Mutating an antibody Fv against a Vampirovibrio HicB family antitoxin

The target is a type II toxin-antitoxin system HicB family antitoxin from Vampirovibrio sp., possibly a single domain of it: MSNSNEKNLEYYLALPWSFSIEKKNDAGEYYFARVNELKCFTHGQTADEAMKNIMEALQLHIEASIEDGTPIQEPPKPEEFKGQIAYRTKPEKHYQIAKEANRRNISINKLIDQAVDSVISA

The starting Fv, numbered sequentially along each chain, is: VH: QVQLQQSGAEVMKPGASVKISCKGTGYKKVFLSIEWVKQRPGHGLERIGEIHPGLGTINYNEKFRGKATFTADKSSKTAYMQLSSLTSEDSAVYYCARIGYGPYSLDYWGQGTSVTVSS VL: DVLMTQTPLSLPVSLGDQASISCRSSQSLLDSNGNTYLEWYLQKPGQSPKLLIYKVSNRASGVPDRFSGSGSGTDFTLKISRVEAEDLGVYYCFQDIDLPFTFGGGTKLEIK

Folding the sequences together gives this model.
């Protein structure tokens, strides 16, 4: 049963890391990229180059952390979420939500999902 | 144990160039990013920029663009900074430091390299 | 560039006193994930700087608990509850949230 608790490079690379890329002008035009869950960043002259570089930077970050024995903060995993959200609101808004869902001939849950999709897709 | 050993003090004339080395030892496999820091008497610490030897990427503080040039040799785990067109304002102690991933900060520093530009 | 302003420039103390050093940034050091990347370094006479505090309030390995960091947004403080001789030197704050990463001007802690 060796290595049952060991997390290796393949384990960490498979995690659902999130990335940010930002165009910057402070040293000429370039793109700054980071792994949001780690202090792991790089840059490139194009967004594609910055994305390629941040993927490589992530791998090197993980390799160095494993080599040093440094804990690696993990991103949240989708399977840790059951899809149940408790939403509390004022009676007036609850009425408005129900009324609009009925007008569109959809459930309240579907209406809320559509509204949330526009925010998390933006 | 990681150690960063820098090259020795340099006395230079105005207009010349100087190349400072920073050799890492105690690394297992990965040569991490190296930051370069300037310290003039009375001016504190000032970041020059960084080189990531694994990626080959370099970031300069714009103030030092054209003044500093970074290179690295992955096989010898040595980073280099060249300073060009030296003036008296370049007289300083220059440090290299490693970006550590545990505390996400400059966890190991070289001993510093004194550069003196005499006019 | 993010400007890091430290006060005071010089802080004379007696051994055993409490010391307090301020660092102010020209913009928030809070990232989109809720992390604040503010660090403190101590440079003792004749030595290279050493990491003291990271992410505002976390002590680096081997740093005594008489050192504490606090603050948020743009205002940060390093406190030493009882100054010892080994604490003397120059303290620097440092931000590494946005390029170019920048140091504060330094605060010299010295015996009065």
């Amino acid at each position: 049963m060796s290595n049952s608790n060991e997390k290796n490079l393949e384990y960490y690379l498979a995690l659902p890391w999130s990335f940010s890329i930002e165009k910057k002008n402070d040293a000429g035009e370039y793109y700054f990229a980071r792994v949001n869950e780690l202090k792991c960043f790089t840059h490139g002259q194009t967004a594609d180059e910055a994305m390629k570089n941040i993927m490589e930077a992530l791998q090197l970050h993980i390799e160095a952390s494993i080599e040093d024995g440094t804990p690696i903060q993990e991103p949240p995993k989708p399977e840790e979420f059951k899809g149940q959200i408790a939403y509390r609101t004022k009676p007036e808004k609850h009425y408005q939500i129900a009324k609009e869902a009925n007008r569109r001939n959809i459930s309240i849950n579907k209406l809320i999902d559509q509204a949330v999709d526009s925010v998390i897709s933006a | 144990q990681v150690q960063l050993q820098q090259s020795g003090a340099e006395v230079m004339k105005p207009g010349a160039s100087v190349k400072i080395s920073c050799k890492g030892t105690g690394y297992k496999k990965v040569f991490l990013s190296i930051e370069w820091v300037k310290q003039r008497p009375g001016h504190g610490l000032e970041r020059i920029g960084e080189i990531h030897p694994g990626l080959g990427t370099i970031n300069y503080n714009e103030k030092f663009r054209g003044k500093a040039t970074f290179t690295a040799d992955k096989s010898s785990k040595t980073a280099y900074m060249q300073l060009s067109s030296l003036t008296s304002e370049d007289s300083a102690v220059y440090y290299c430091a490693r970006i550590g991933y545990g505390p996400y900060s400059l966890d190991y520093w070289g001993q510093g390299t004194s550069v003196t530009v005499s006019s | 560039d993010v400007l890091m302003t430290q006060t005071p420039l010089s802080l004379p103390v007696s051994l055993g006193d409490q010391a307090s050093i301020s660092c102010r940034s020209s913009q928030s050091l809070l990232d989109s994930n809720g992390n604040t990347y503010l660090e403190w370094y101590l440079q003792k006479p004749g030595q290279s700087p050493k990491l003291l505090i990271y992410k505002v309030s976390n002590r680096a390995s081997g740093v005594p608990d008489r050192f504490s960091g606090s603050g948020s947004g743009t205002d940060f403080t390093l406190k030493i509850s009882r100054v010892e001789a080994e604490d003397l030197g120059v303290y620097y704050c440092f931000q590494d949230i946005d390029l170019p990463f920048t140091f504060g001007g330094g605060t010299k802690l010295e015996i009065k």

Nothing here was measured; all structures and outcomes are computed predictions.

The first mutant combines heavy L55I/I58T with light D98Y. In CDR-H2, L55 lies against target T42, E56, A57 and L60, and I58 makes a backbone hydrogen bond to target H43; in CDR-L3, D98 forms a salt bridge with target K24. Once these mutations are made, the predicted interaction is about the same, and the starting design remains the parent. I55 touches target N53 and A57, and T58 keeps the backbone bond, which needs no particular side chain. Y98 finds no lasting partner, so the salt bridge is either dispensable here or its loss is offset.

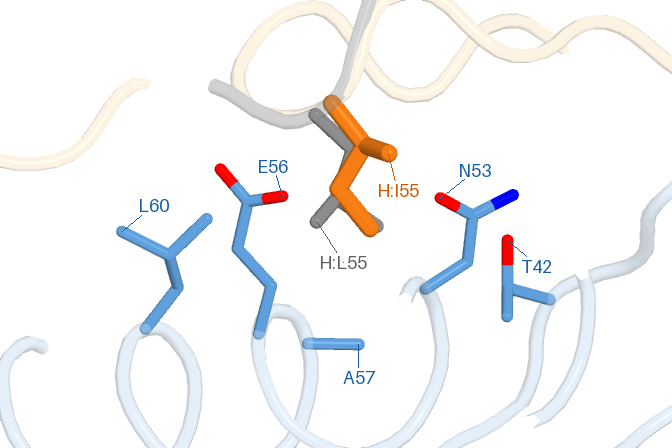
Heavy L55I near target T42, N53, E56, A57 and L60, with the old side chain gray, the new one orange and target residues blue. In every panel, a dashed line is a polar contact in that particular model; the text counts only contacts that most of the models share.

Next is heavy T57Y/G102T with light I97M. Heavy T57 grazes target T42, H43 and N53, heavy G102 grazes target T70, and the backbone of light I97 bonds to target R34. If tested, this mutant is expected to come out behind the parent. It has no reliable modelled pose. Both heavy mutations add bulk close to the target, so crowding is possible, but no single mutation can be blamed.

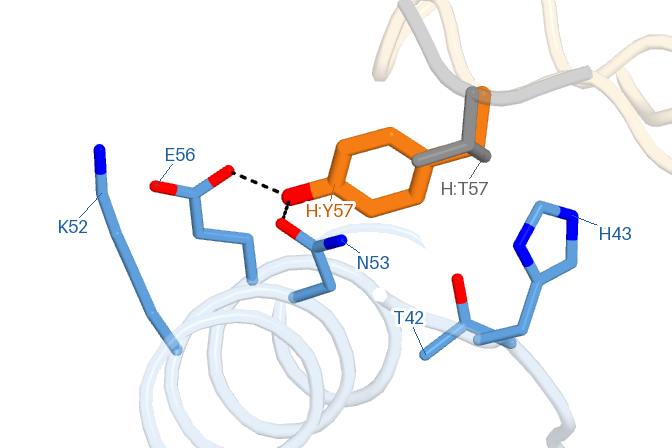
Heavy T57Y near target T42, H43, K52, N53 and E56.

Light D96L replaces a CDR-L3 aspartate that rests against target K39 and pairs with its charge. This variant is predicted to bind more strongly than the parent, and becomes the new parent. L96 makes a backbone hydrogen bond to target K39, while light E39 loses its own salt bridge to that lysine and light I97 its bond to target R34. These contacts do not explain the gain.

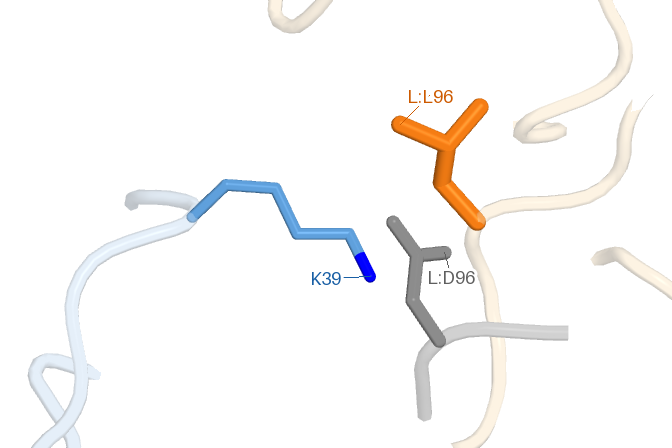
Light D96L beside target K39.

Heavy P103I/Y104N comes with light K55H. In CDR-H3, P103 brushes target T70 and Y104 lies against target K39; light K55 has no consistent contact. This form is predicted to grip the target less tightly, and its placement is uncertain. Losing both a rigid proline and an aromatic ring may unsettle CDR-H3, although the mutations are not tested separately.

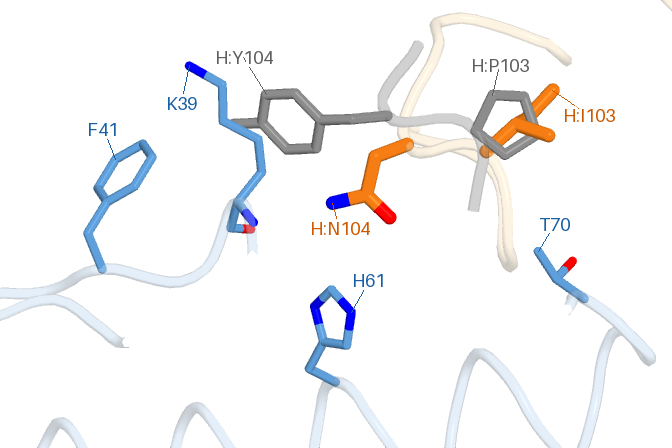
Heavy Y104N and P103I laid onto the parent's pose, near target K39, F41, H61 and T70.

Heavy Y101S removes a CDR-H3 ring that sits on target helix residues H61 and A64. Once it is made, the modelled interaction is strengthened, and the mutation is carried forward. The Fv shifts, leaving S101 only grazing target K39. Heavy L32 now reaches target L60, heavy P103 meets target T70, and the heavy I99 backbone bonds to target K39, while light Y37 and L96 let go of that lysine. The bulky tyrosine may have been keeping the Fv from a better seat.

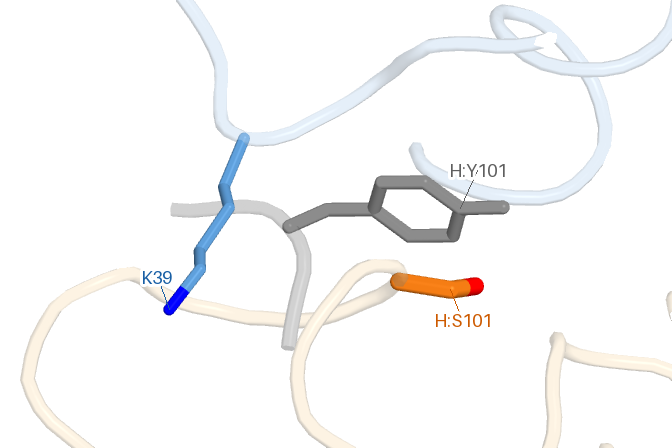
Heavy Y101S near target K39, with the old binder laid onto the new pose.

The following mutant is heavy I34T with light N35R/L99Q. Heavy I34 makes no regular contact, light N35 skims target N36, and light L99 rests on target Y30 and F32. If tested, it is expected to fall far behind the parent. No dependable pose emerges. A polar glutamine would be a poor match for those aromatic rings, but the other mutations could also contribute.

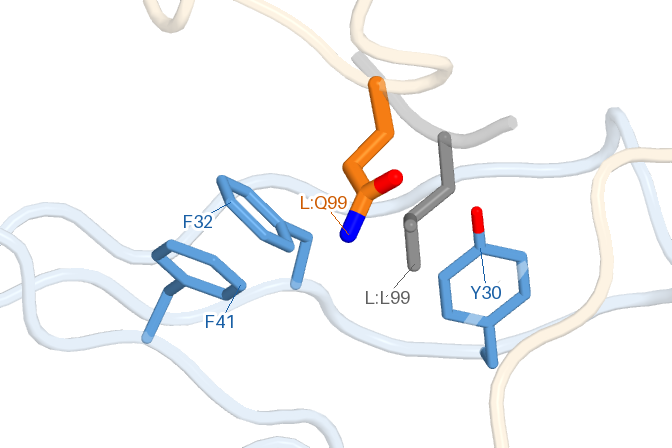
Light L99Q near target Y30, F32 and F41.

In light N33T/I97Y/F101V, the old N33 hydrogen-bonds to target N36, the I97 backbone bonds to target R34, and F101 lies on target F32 and F41. The variant is predicted to bind more weakly than the parent. T33 touches target N36 without the hydrogen bond, Y97 retains the backbone bond, and V101 loses steady contact. Valine is probably too short to reach the phenylalanines, though the lost bond and rearranged CDR-H3 contacts may matter too.

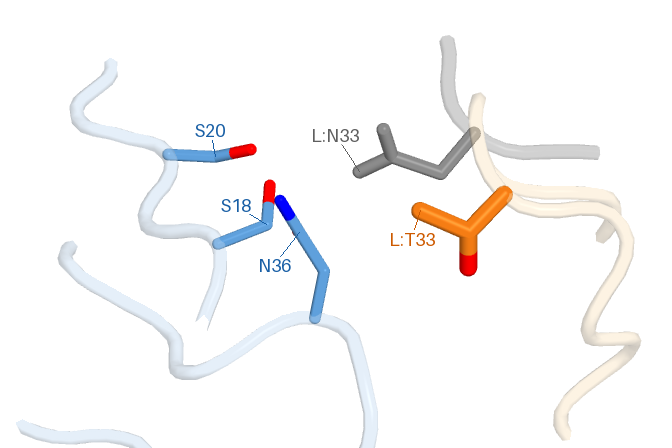
Light N33T near target S18, S20 and N36.

Heavy V30I is joined by light L96D/D98T, which returns aspartate to position 96. In the parent, heavy V30 has no stable contact, the light L96 backbone bonds to target R34, and light D98 forms a salt bridge with target K24. This form is predicted to grip far more tightly, and it becomes the parent. Heavy I30 lies on target E63 and A64, with a backbone bond to E67. Light D96 regains the salt bridge to target K39, and light T98 hydrogen-bonds to target E22 and K24. A neutral hydroxyl plausibly suits that oppositely charged pair better than a carboxylate, which would repel the glutamate. The credit cannot be divided, but the best residue at light 96 may depend on the pose.

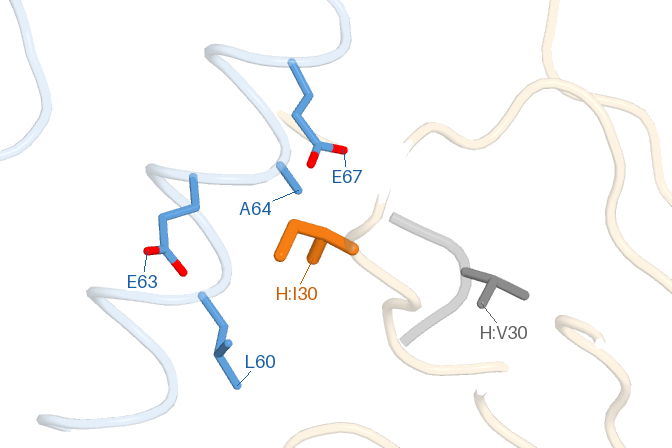
Heavy V30I near target L60, E63, A64 and E67, with the old binder laid onto the new pose.

Heavy I30V/L55I is paired with light N35R. Heavy I30 contacts target E63, A64 and E67, heavy L55 covers target E56, A57 and L60, and light N35 bonds to the backbone of target N36. Once these mutations are made, the computed interaction is strengthened, and all three are kept. V30 touches target L60, E63 and A64, while I55 moves along the helix to N53, E56 and A57. R35 keeps the hydrogen bond and also leans on target N36, and heavy T57 meets target H43. Closer packing may account for the gain. L55I and N35R both appeared in earlier mutants that brought no improvement, so their partners or the pose probably matter.

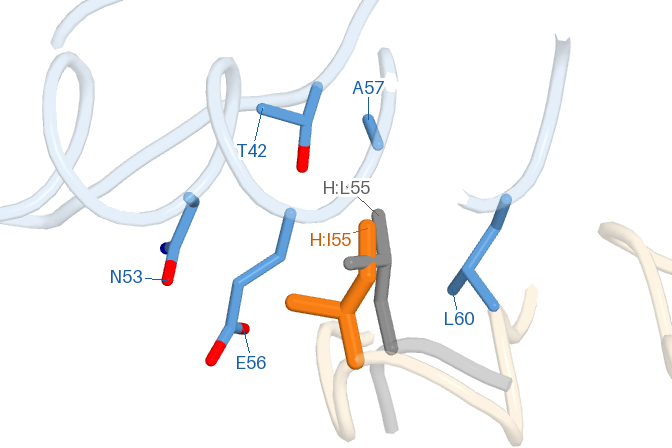
Heavy L55I near target T42, N53, E56, A57 and L60.

Heavy V30I on its own enlarges the CDR-H1 valine that sits on target L60, E63 and A64. If tested, it is expected to come out level with the parent, which keeps its valine. I30 holds target E63 and A64 but not L60. Either branched residue seems to fit, suggesting that the preceding gain came from heavy L55I, light N35R or both.

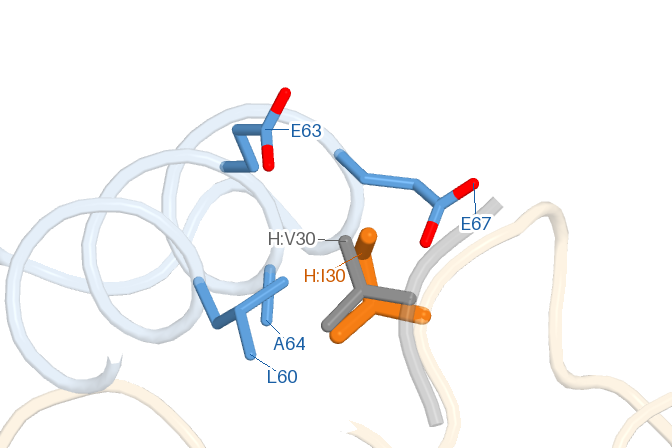
Heavy V30I near target L60, E63, A64 and E67.

Another mutant combines heavy S101P with light R35M/D96E. Heavy S101 now nestles against target A64 and S65 and hydrogen-bonds to D68 and T70; light R35 holds target N36, and light D96 pairs with target K39. This variant is predicted to bind far more weakly than the parent. P101 still touches the helix but loses the hydrogen bonds, and neighbouring heavy G102 loses its bond to target T70. M35 merely grazes target Q73, while E96 preserves the salt bridge. The missing polar contacts at heavy 101 and light 35 are the likeliest causes.

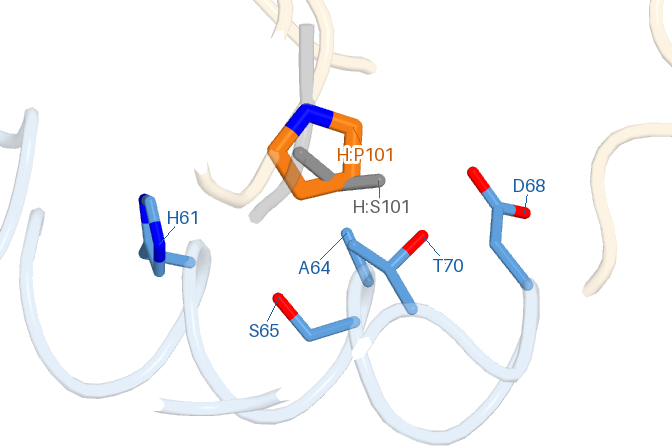
Heavy S101P near target H61, A64, S65, D68 and T70.

Heavy T57V/G100S/S101A alters T57, which lies on target H43; G100, which has no persistent contact; and S101, bonded to target D68 and T70. This form is modelled as gripping far less tightly. V57 touches target H43 and N53, S100 remains unpartnered, and A101 contacts target A64 and D68 without hydrogen bonds. Heavy R98 also loses its salt bridge to target D68. This again points to the serine hydroxyl, although replacing G100 could itself distort the loop.

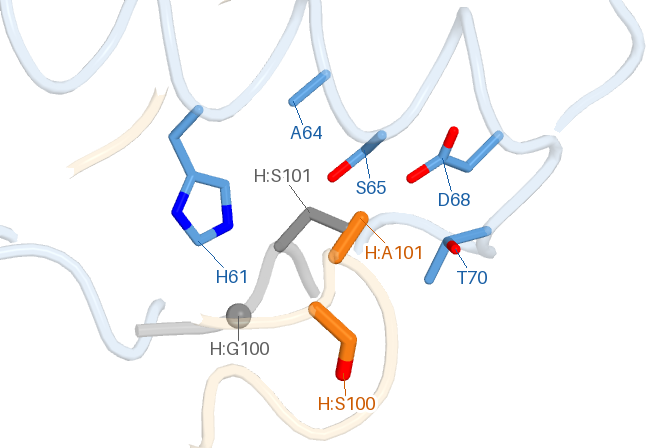
Heavy S101A and G100S near target H61, A64, S65, D68 and T70.

Heavy L32W accompanies light N33Q/L99Y. Heavy L32 touches target A64, light N33 hydrogen-bonds to target S20 and N36, and light L99 lies on target Y30 and F32 with a backbone bond to K24. Once these mutations are made, the predicted interaction is severely undermined. W32 still meets target A64, and Y99 even adds a hydrogen bond to target H43, but Q33 only skims target N36. Heavy V30, T57 and S101 also lose some packing. The larger side chains may disturb a close fit, and, as with N33T, the asparagine's bonding is lost.

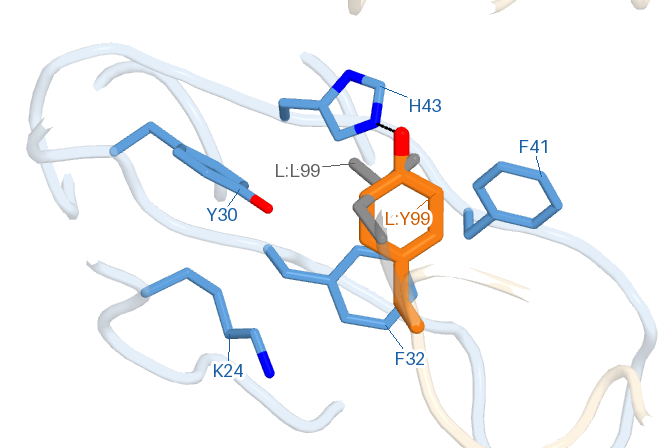
Light L99Y near target K24, Y30, F32, F41 and H43.

Light T98G removes the side chain of a threonine that hydrogen-bonds to target E22 and K24. If tested, it is expected to finish far behind the parent. G98 makes only glancing contact with target F32 and R34. Since D98Y gave up contact here without a net penalty in the starting pose, the cost probably reflects this pose's reliance on threonine, added loop flexibility from glycine, or both.

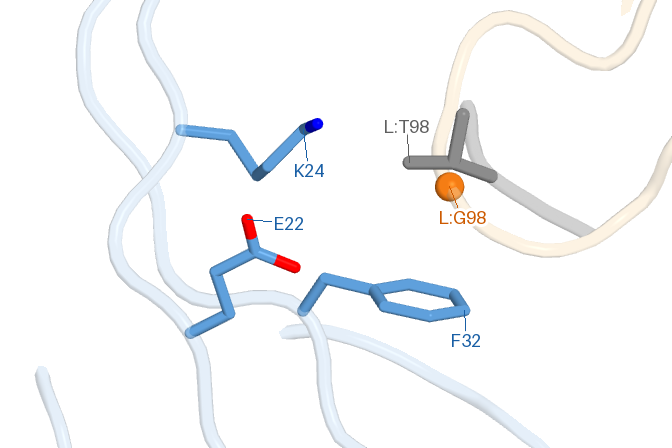
Light T98G near target E22, K24 and F32.

The best design carries heavy L55I/Y101S and light N35R/D98T. It has a confidently modelled interface and is predicted to bind far better than the start: VH: QVQLQQSGAEVMKPGASVKISCKGTGYKKVFLSIEWVKQRPGHGLERIGEIHPGIGTINYNEKFRGKATFTADKSSKTAYMQLSSLTSEDSAVYYCARIGSGPYSLDYWGQGTSVTVSS VL: DVLMTQTPLSLPVSLGDQASISCRSSQSLLDSNGRTYLEWYLQKPGQSPKLLIYKVSNRASGVPDRFSGSGSGTDFTLKISRVEAEDLGVYYCFQDITLPFTFGGGTKLEIK

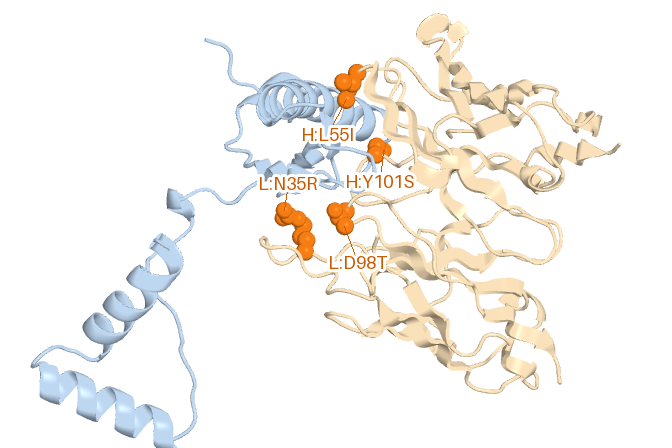
The final complex, with the target pale blue, the binder pale orange and side chains that differ from the start as orange spheres.

Along the target helix from N53 to D68, the predictions favor medium-sized aliphatic side chains: valine or isoleucine at heavy 30, leucine at heavy 32 and isoleucine at heavy 55. Near target D68 and T70 they favor a small hydrogen-bonding serine at heavy 101, with heavy R98 supplying a positive charge for D68.

On the target's strands, they favor threonine at light 98 for E22 and K24, and hydrophobic light L99 and F101 for Y30, F32 and F41. Light N33 and R35 provide hydrogen bonds to target N36. Acidic light D96 and E39 pair with target K39 in the final pose, although leucine at 96 did better in an earlier setting.

The clearest things to avoid are tyrosine at heavy 101 and glycine at light 98, each tested alone. Combined mutants also argue against removing the heavy 101 hydroxyl, replacing light N33 or L99, shrinking light F101, and altering heavy G102, P103 or Y104.